The target was a DUF732 domain-containing protein from Synechococcus.

Target sequence: MSSPMRAKPSSLLNSVKSDPGRAEQLCQQFNVINASGHSVYSSTGLGQVASSQELTTSDAEILITYVVGLHCPNVT

Starting nanobody, numbered sequentially along the chain: EVQLVESGGGLVQAGGSLRLSCVASGITISRHPMAWYRQPPGNERDWVATIYKSIILYADSVKGRFTVSRDNAKNTLYLQMNSLEPEDTATYYCWDQGSRIWGQGTLVTVSS

The predicted pose of the binder on its target:
Amino acid sequence: MSSPMRAKPSSLLNSVKSDPGRAEQLCQQFNVINASGHSVYSSTGLGQVASSQELTTSDAEILITYVVGLHCPNVT
Amino acid sequence: EVQLVESGGGLVQAGGSLRLSCVASGITISRHPMAWYRQPPGNERDWVATIYKSIILYADSVKGRFTVSRDNAKNTLYLQMNSLEPEDTATYYCWDQGSRIWGQGTLVTVSS
């Protein structure tokens, strides 16, 4: 059985790839989460991103990982 | 003290392969996202790949040619680079999100 990766790169990530403003807004949201004392991967941080982006927590984790790597590597 | 030490860079012909290593000390690499970045001569540092848990992501320019992996027992991150192109010429850096530490970099030069 191949383990399903939560990788949906064409649809999930395309909106960020095609919209630099959205990537910047996400980085700003992530920095606010960090400033409140939470990692973006904490249950609180991940829940906030999943809710605001209307994603499952698994998809939110993939989105965060992509955006942080590409646009805001200092987010924790 | 957290340290990341990259190695494995060098001169390679186009179409060739190299394997980069990043040995970490002072952290456990499996607990946080780790990434490879590269800085081409005269350009900004560009994201290459990230590994975190089961999530593995690549920049579009390297997808299908590069593979990031880790060996938790050796606390080492790897980047296997295949089908190298002159555009892959850069200093490659290891990044640990948890500690916000960069390695010193290892130079890869791909000649045509």

All structures and binding outcomes described here were predicted by computation, and none was measured.

The first variant, Ile55→Ser, was predicted to bind far more weakly than the starting nanobody, which remained the working design. In CDR2, Ile55 had rested against the target's helical residues Glu61, Ile62 and Thr65. Serine yielded no reliable model of the complex, plausibly because a small polar group could not cover that patch.

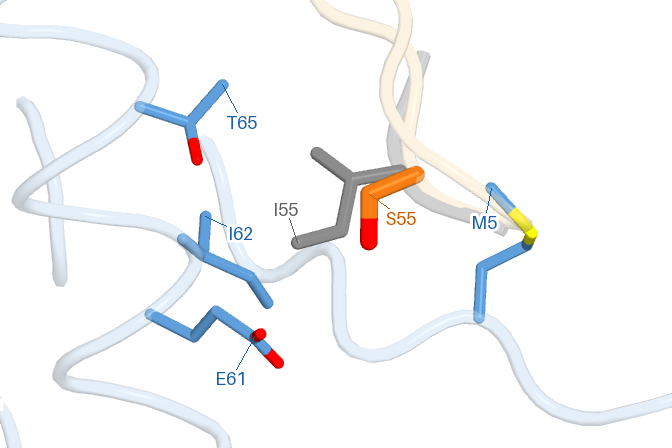
Ile55→Ser laid onto the earlier pose, with the old side chain gray, the new one orange, and target residues including Glu61, Ile62 and Thr65 blue. Here and below, any dashes link polar atoms that lie close in one sampled model; the description keeps to bonds found in a majority of the models.

Thr50→Asn + Arg100→Lys was expected to be a weaker binder. Asn50 in CDR2 added a hydrogen bond to the backbone of target Thr65, while Lys100 in CDR3 stayed against target Thr76 but lost arginine's bond to the Asn74 backbone. Neither edit could be blamed separately.

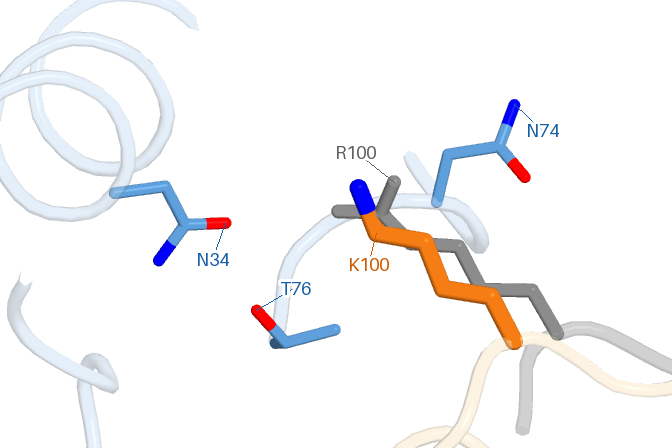
Arg100→Lys with target Asn74 and Thr76.

Tyr52→Leu + Ile55→Ala was predicted to destabilize the complex greatly. Tyr52 had lain against target Tyr41 and Glu61, adjoining the patch covered by Ile55. No dependable pose emerged, and shrinking both CDR2 side chains may have removed too much packing surface.

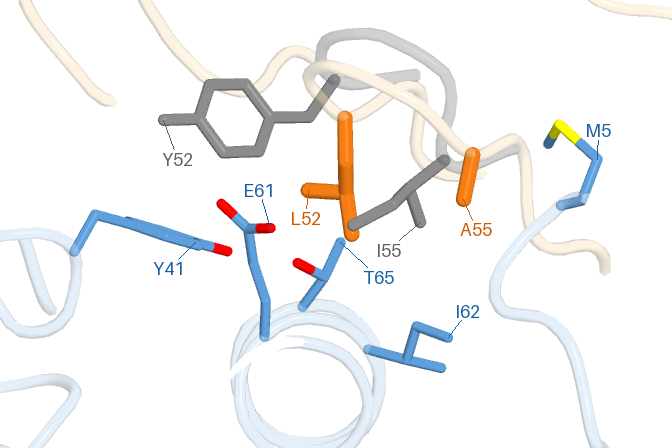
Tyr52→Leu + Ile55→Ala laid onto the earlier pose, with target Tyr41, Glu61, Ile62 and Thr65.

Ser54→Gly + Arg100→Glu also gave a much weaker predicted binder, whose placement was uncertain. Ser54 had made no steady contact, but glycine could have loosened CDR2, while glutamate reversed a charge beside the target's C-terminal loop.

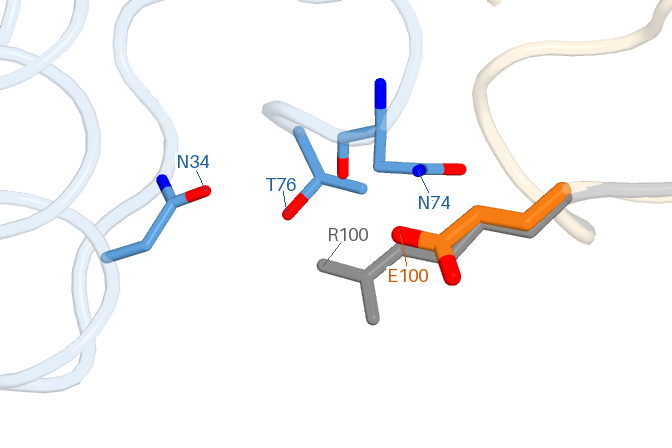
Arg100→Glu laid onto the earlier pose, with target Asn74 and Thr76.

With Gln97→Met + Arg100→Lys, the nanobody was predicted to bind more weakly. Gln97 in CDR3 had hydrogen-bonded to the backbone of target Val75. Methionine instead lay against target Tyr41, Val68 and Thr76, and Lys100 again lacked the Asn74 bond. The added packing apparently did not compensate for the lost polar contacts.

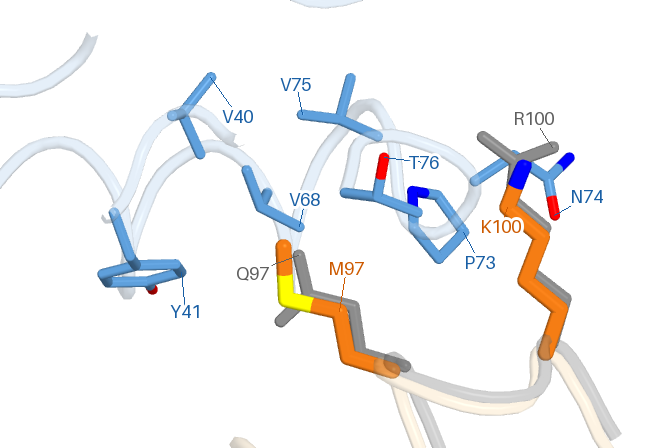
Gln97→Met + Arg100→Lys with target Tyr41, Val68, Val75 and Thr76.

Ser54→Asp + Arg100→Asn left predicted binding about the same and was not kept. Asp54 found no steady partner, and Asn100 only grazed target Pro73 and Asn74. Arginine's backbone bond thus seemed dispensable, perhaps offset here by new contacts of binder Trp95 and Gln97 with target Val68 and Tyr41, respectively.

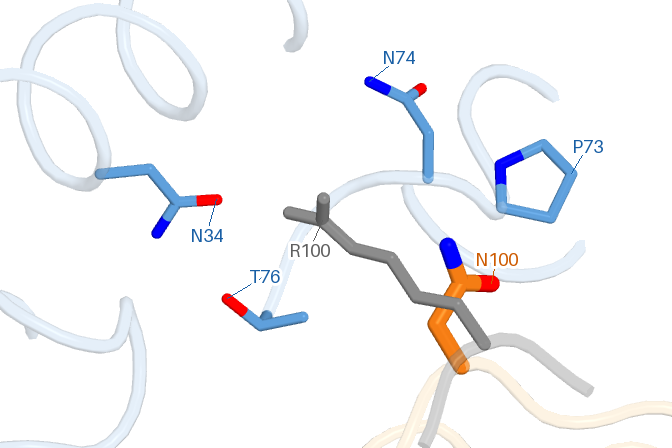
Arg100→Asn with target Pro73, Asn74 and Thr76.

Gln97→Ile + Arg100→His was expected to be a far weaker binder. Both original residues had bonded to the backbone of the target's C-terminal loop, which an isoleucine side chain cannot do. Without a trustworthy pose, that explanation remained tentative.

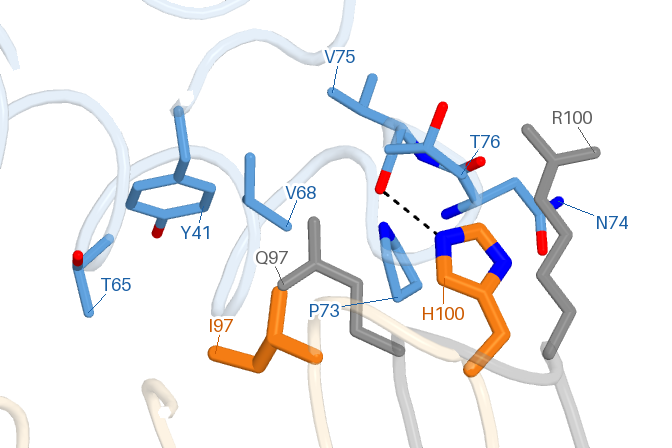
Gln97→Ile + Arg100→His with target Asn74, Val75 and Thr76.

Thr50→Val + Ile56→Glu was predicted to destabilize the complex severely, and no clear binding arrangement resulted. Valine removed a hydroxyl beside target Thr65, and glutamate charged a CDR2 position with no steady target contact. The earlier contacts did not explain so large a loss.

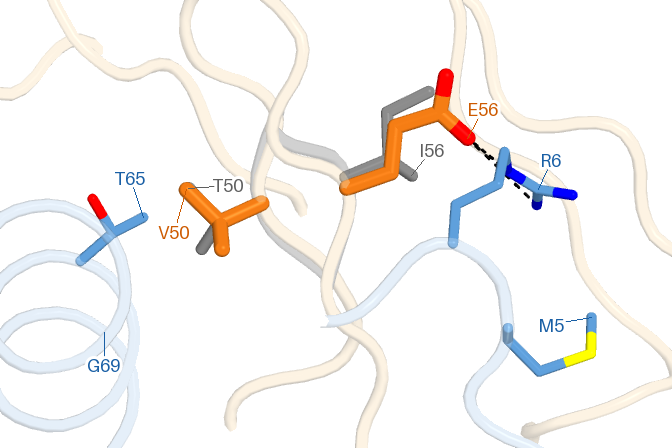
Thr50→Val + Ile56→Glu with target Met5, Arg6, Thr65 and Gly69.

The variant Pro33→Val + Lys53→Arg was predicted to bind much more weakly and could not be placed reliably. Pro33 in CDR1 had met target Tyr41, and Lys53 in CDR2 had formed a salt bridge with target Glu61. Since arginine preserved the charge, its bulkier tip or the loss of proline's rigid ring seemed likelier causes.

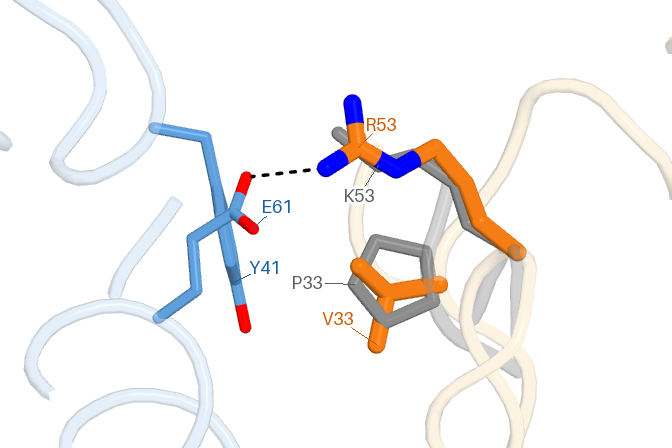
Pro33→Val + Lys53→Arg with target Tyr41 and Glu61.

Tyr52→Ile + Trp95→Met was expected to be a much weaker binder. Ile52 retained target Tyr41 but lost Glu61, and binder Ile55 lost target Thr65. In CDR3, Met95 scarcely reached target Pro73, which tryptophan had both covered and hydrogen-bonded. New contacts with the target's C-terminal loop apparently could not offset these losses.

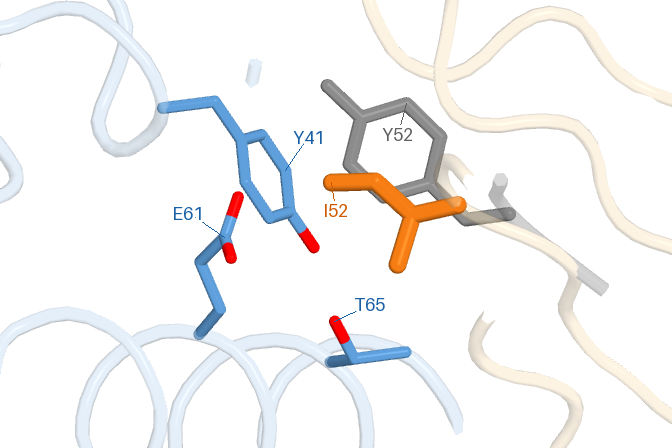
Tyr52→Ile with target Tyr41, Glu61 and Thr65.

Tyr52→Phe + Ser54→Thr was predicted to bind about as tightly as the working design and was set aside. Phenylalanine preserved the contacts with target Tyr41 and Glu61, suggesting that the tyrosine hydroxyl contributed little. Position 54 still had no steady partner.

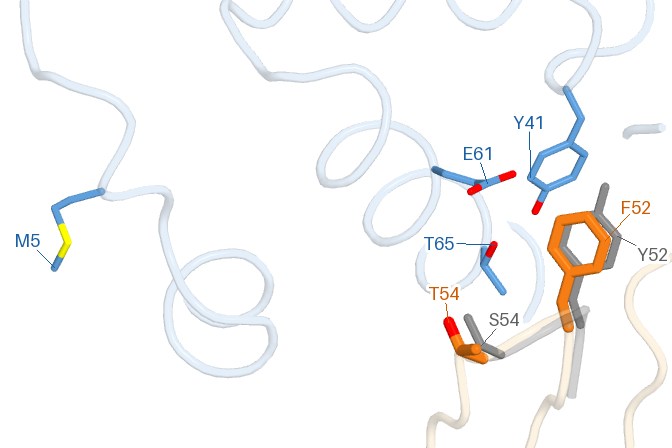
Tyr52→Phe + Ser54→Thr with target Tyr41 and Glu61.

His32→Asn + Arg100→Gln was predicted to stabilize the complex and became the working design. Gln100 bonded to the backbone of target Pro73 rather than Asn74, while lying against Asn74 and Thr76. Binder Lys53 and Gln97 also gained packing against target Glu61 and Tyr41, respectively. A neutral amide plausibly suited this loop backbone, although Asn32 in CDR1, without steady contacts, might have helped indirectly.

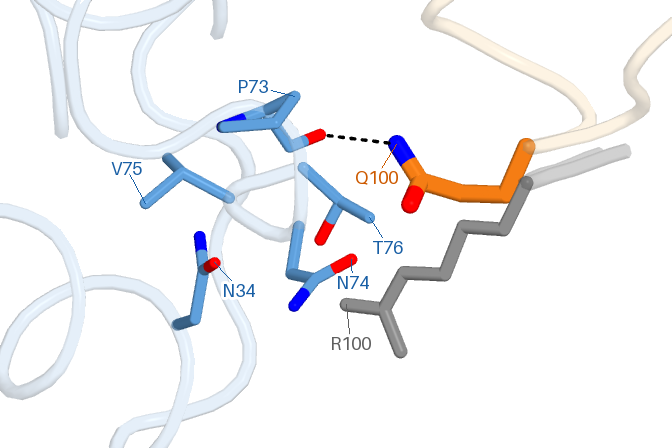
Arg100→Gln with target Pro73, Asn74 and Thr76.

Adding Gly98→Leu was expected to give a stronger binder, and the edit was carried forward. Where glycine had made no steady contact, leucine brushed target Ser39 and Thr76, and its neighbour Gln97 shifted from target Tyr41 to Val68. Such light contacts hardly explained the gain, which may have reflected a less flexible CDR3.

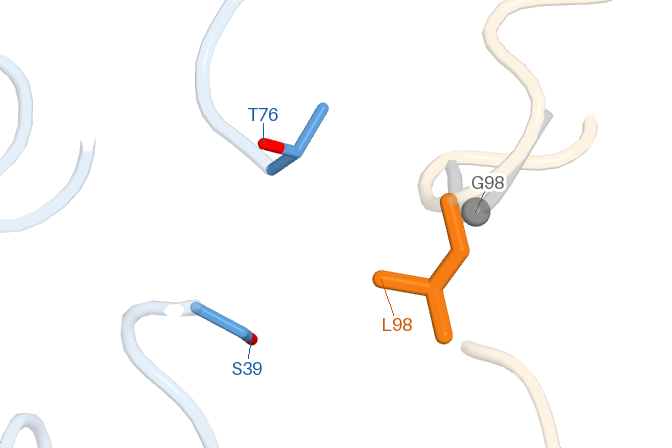
Gly98→Leu with target Ser39 and Thr76.

Leu57→Ala was predicted to bind more weakly than this new working design. Leucine in CDR2 had covered target Thr65 and Tyr66, whereas alanine only skimmed Thr65. The lost hydrophobic packing presumably outweighed any relief from binder Lys63 no longer lying near the like-charged target Lys17.

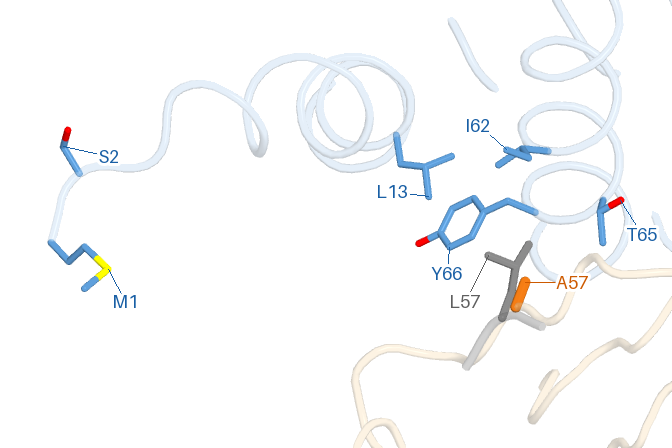
Leu57→Ala with target Thr65 and Tyr66.

Ser54→Asp alone left the predicted stability essentially unchanged and was not retained. Aspartate gave this previously unengaged position a glancing contact with target Arg6, apparently too marginal for the opposite charges to help.

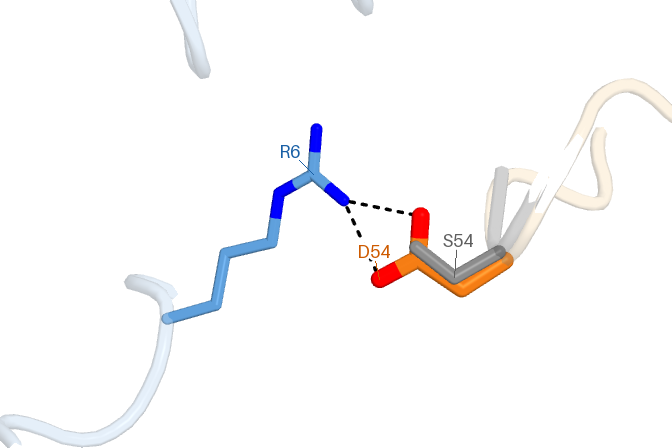
Ser54→Asp with target Arg6.

Tyr52→Asn + Ile56→Phe was expected to be a comparable binder, so the working design stood. Asn52 traded ring packing for hydrogen bonds to target Glu61 and Thr65, while binder Gln97 took up target Tyr41 through packing and a hydrogen bond. Phe56 made no steady contact. Polar bonds therefore seemed able to replace the aromatic ring.

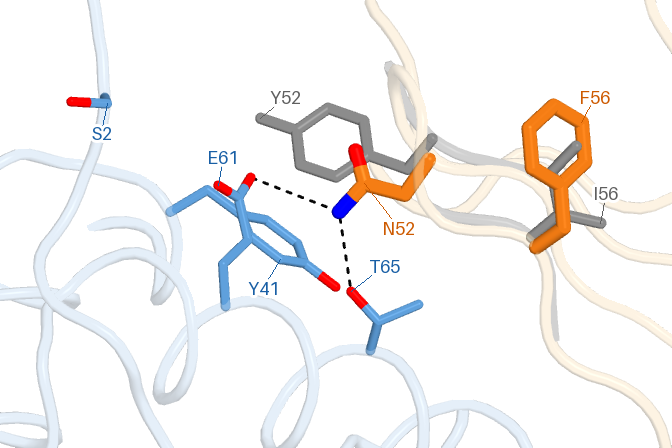
Tyr52→Asn + Ile56→Phe with target Tyr41, Glu61 and Thr65.

Tyr52→Ile + Gln97→Trp was predicted to destabilize the complex greatly, leaving no credible pose. Isoleucine offered neither a ring nor polar bonds. Tryptophan may have been too bulky where glutamine had fitted against target Val68 and bonded to the Val75 backbone.

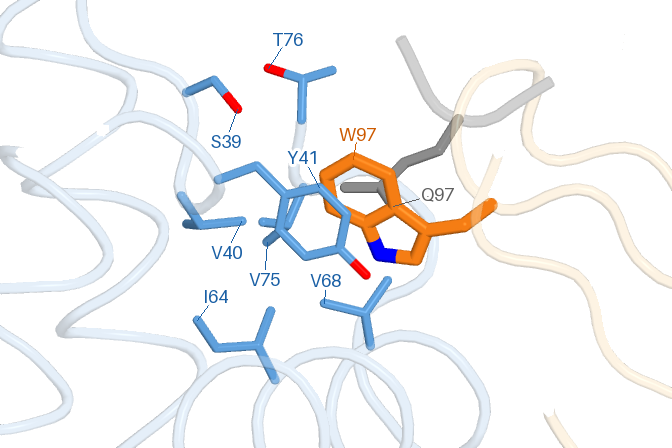
Gln97→Trp with target Tyr41, Val68 and Val75.

Thr50→Ser + Trp95→Leu was predicted to bind more tightly and became the working design. Both smaller residues made only faint contact, Ser50 with target Thr65 and Gly69 and Leu95 with target Pro73, where their predecessors had packed against Thr65 and Pro73. However, framework Tyr37 now pressed against Pro73, and binder Gln97 bonded to its backbone. Removing bulk may have let these neighbours settle closer, though neither edit was tested alone.

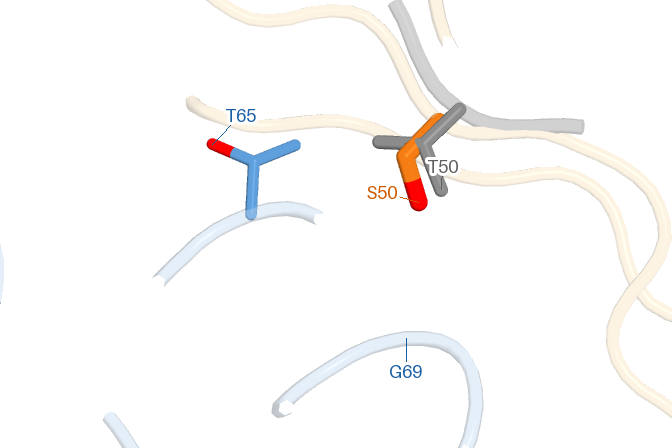
Thr50→Ser with target Thr65 and Gly69.

Leu57→Tyr + Leu98→Lys was expected to be a far weaker binder. Tyr57 kept target Tyr66 but exchanged Thr65 for Leu13 and Ile62, and framework Asp60 lost its salt bridge to target Lys17. Leu98 had by then settled against target Tyr41, whereas lysine merely grazed Thr76. These losses probably outweighed a new bond from binder Gln100 to the target's Val75 backbone.

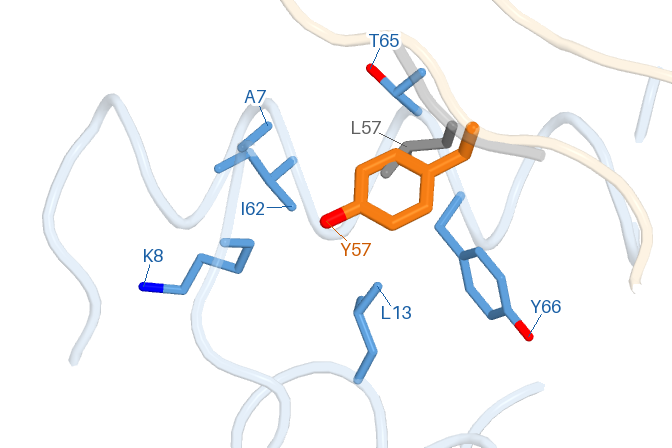
Leu57→Tyr with target Leu13, Ile62, Thr65 and Tyr66.

The best design overall carried His32→Asn + Thr50→Ser + Trp95→Leu + Gly98→Leu + Arg100→Gln and was predicted to bind far more tightly than the starting nanobody, through a confidently modelled interface.

Final sequence: EVQLVESGGGLVQAGGSLRLSCVASGITISRNPMAWYRQPPGNERDWVASIYKSIILYADSVKGRFTVSRDNAKNTLYLQMNSLEPEDTATYYCLDQLSQIWGQGTLVTVSS

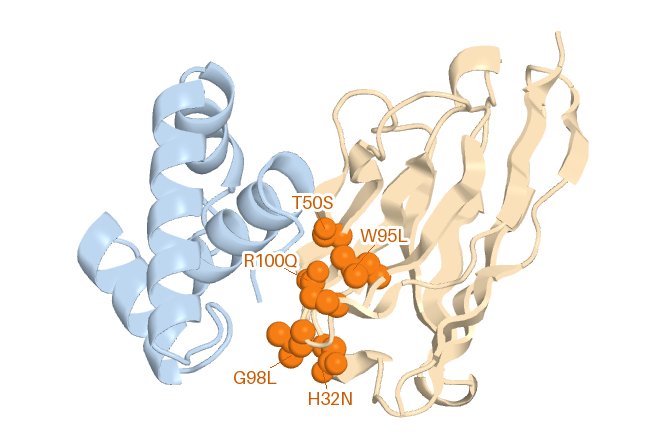
The final complex, with the target pale blue, the binder pale orange and side chains that differ from the start as orange spheres.

Along the target helix from Glu61 to Leu70, the predictions favored aliphatic side chains at binder positions 55 and 57, supported by framework Tyr37 and Trp47. Binder Lys53 and Asp60 supplied salt bridges to target Glu61 and Lys17. Position 52 accepted an aromatic ring or a hydrogen-bonding asparagine, while binder Pro33 and Leu98 gave target Tyr41 nonpolar partners. At the target's C-terminal loop, the predictions favored glutamines at binder positions 97 and 100 for backbone hydrogen bonds, together with the smaller pair Ser50 and Leu95.

The clearest changes to avoid were Ile55→Ser and Leu57→Ala, each tested alone. Paired edits also argued, less directly, against isoleucine at 52, hydrophobic replacements of Gln97, and tyrosine at 57 combined with lysine at 98.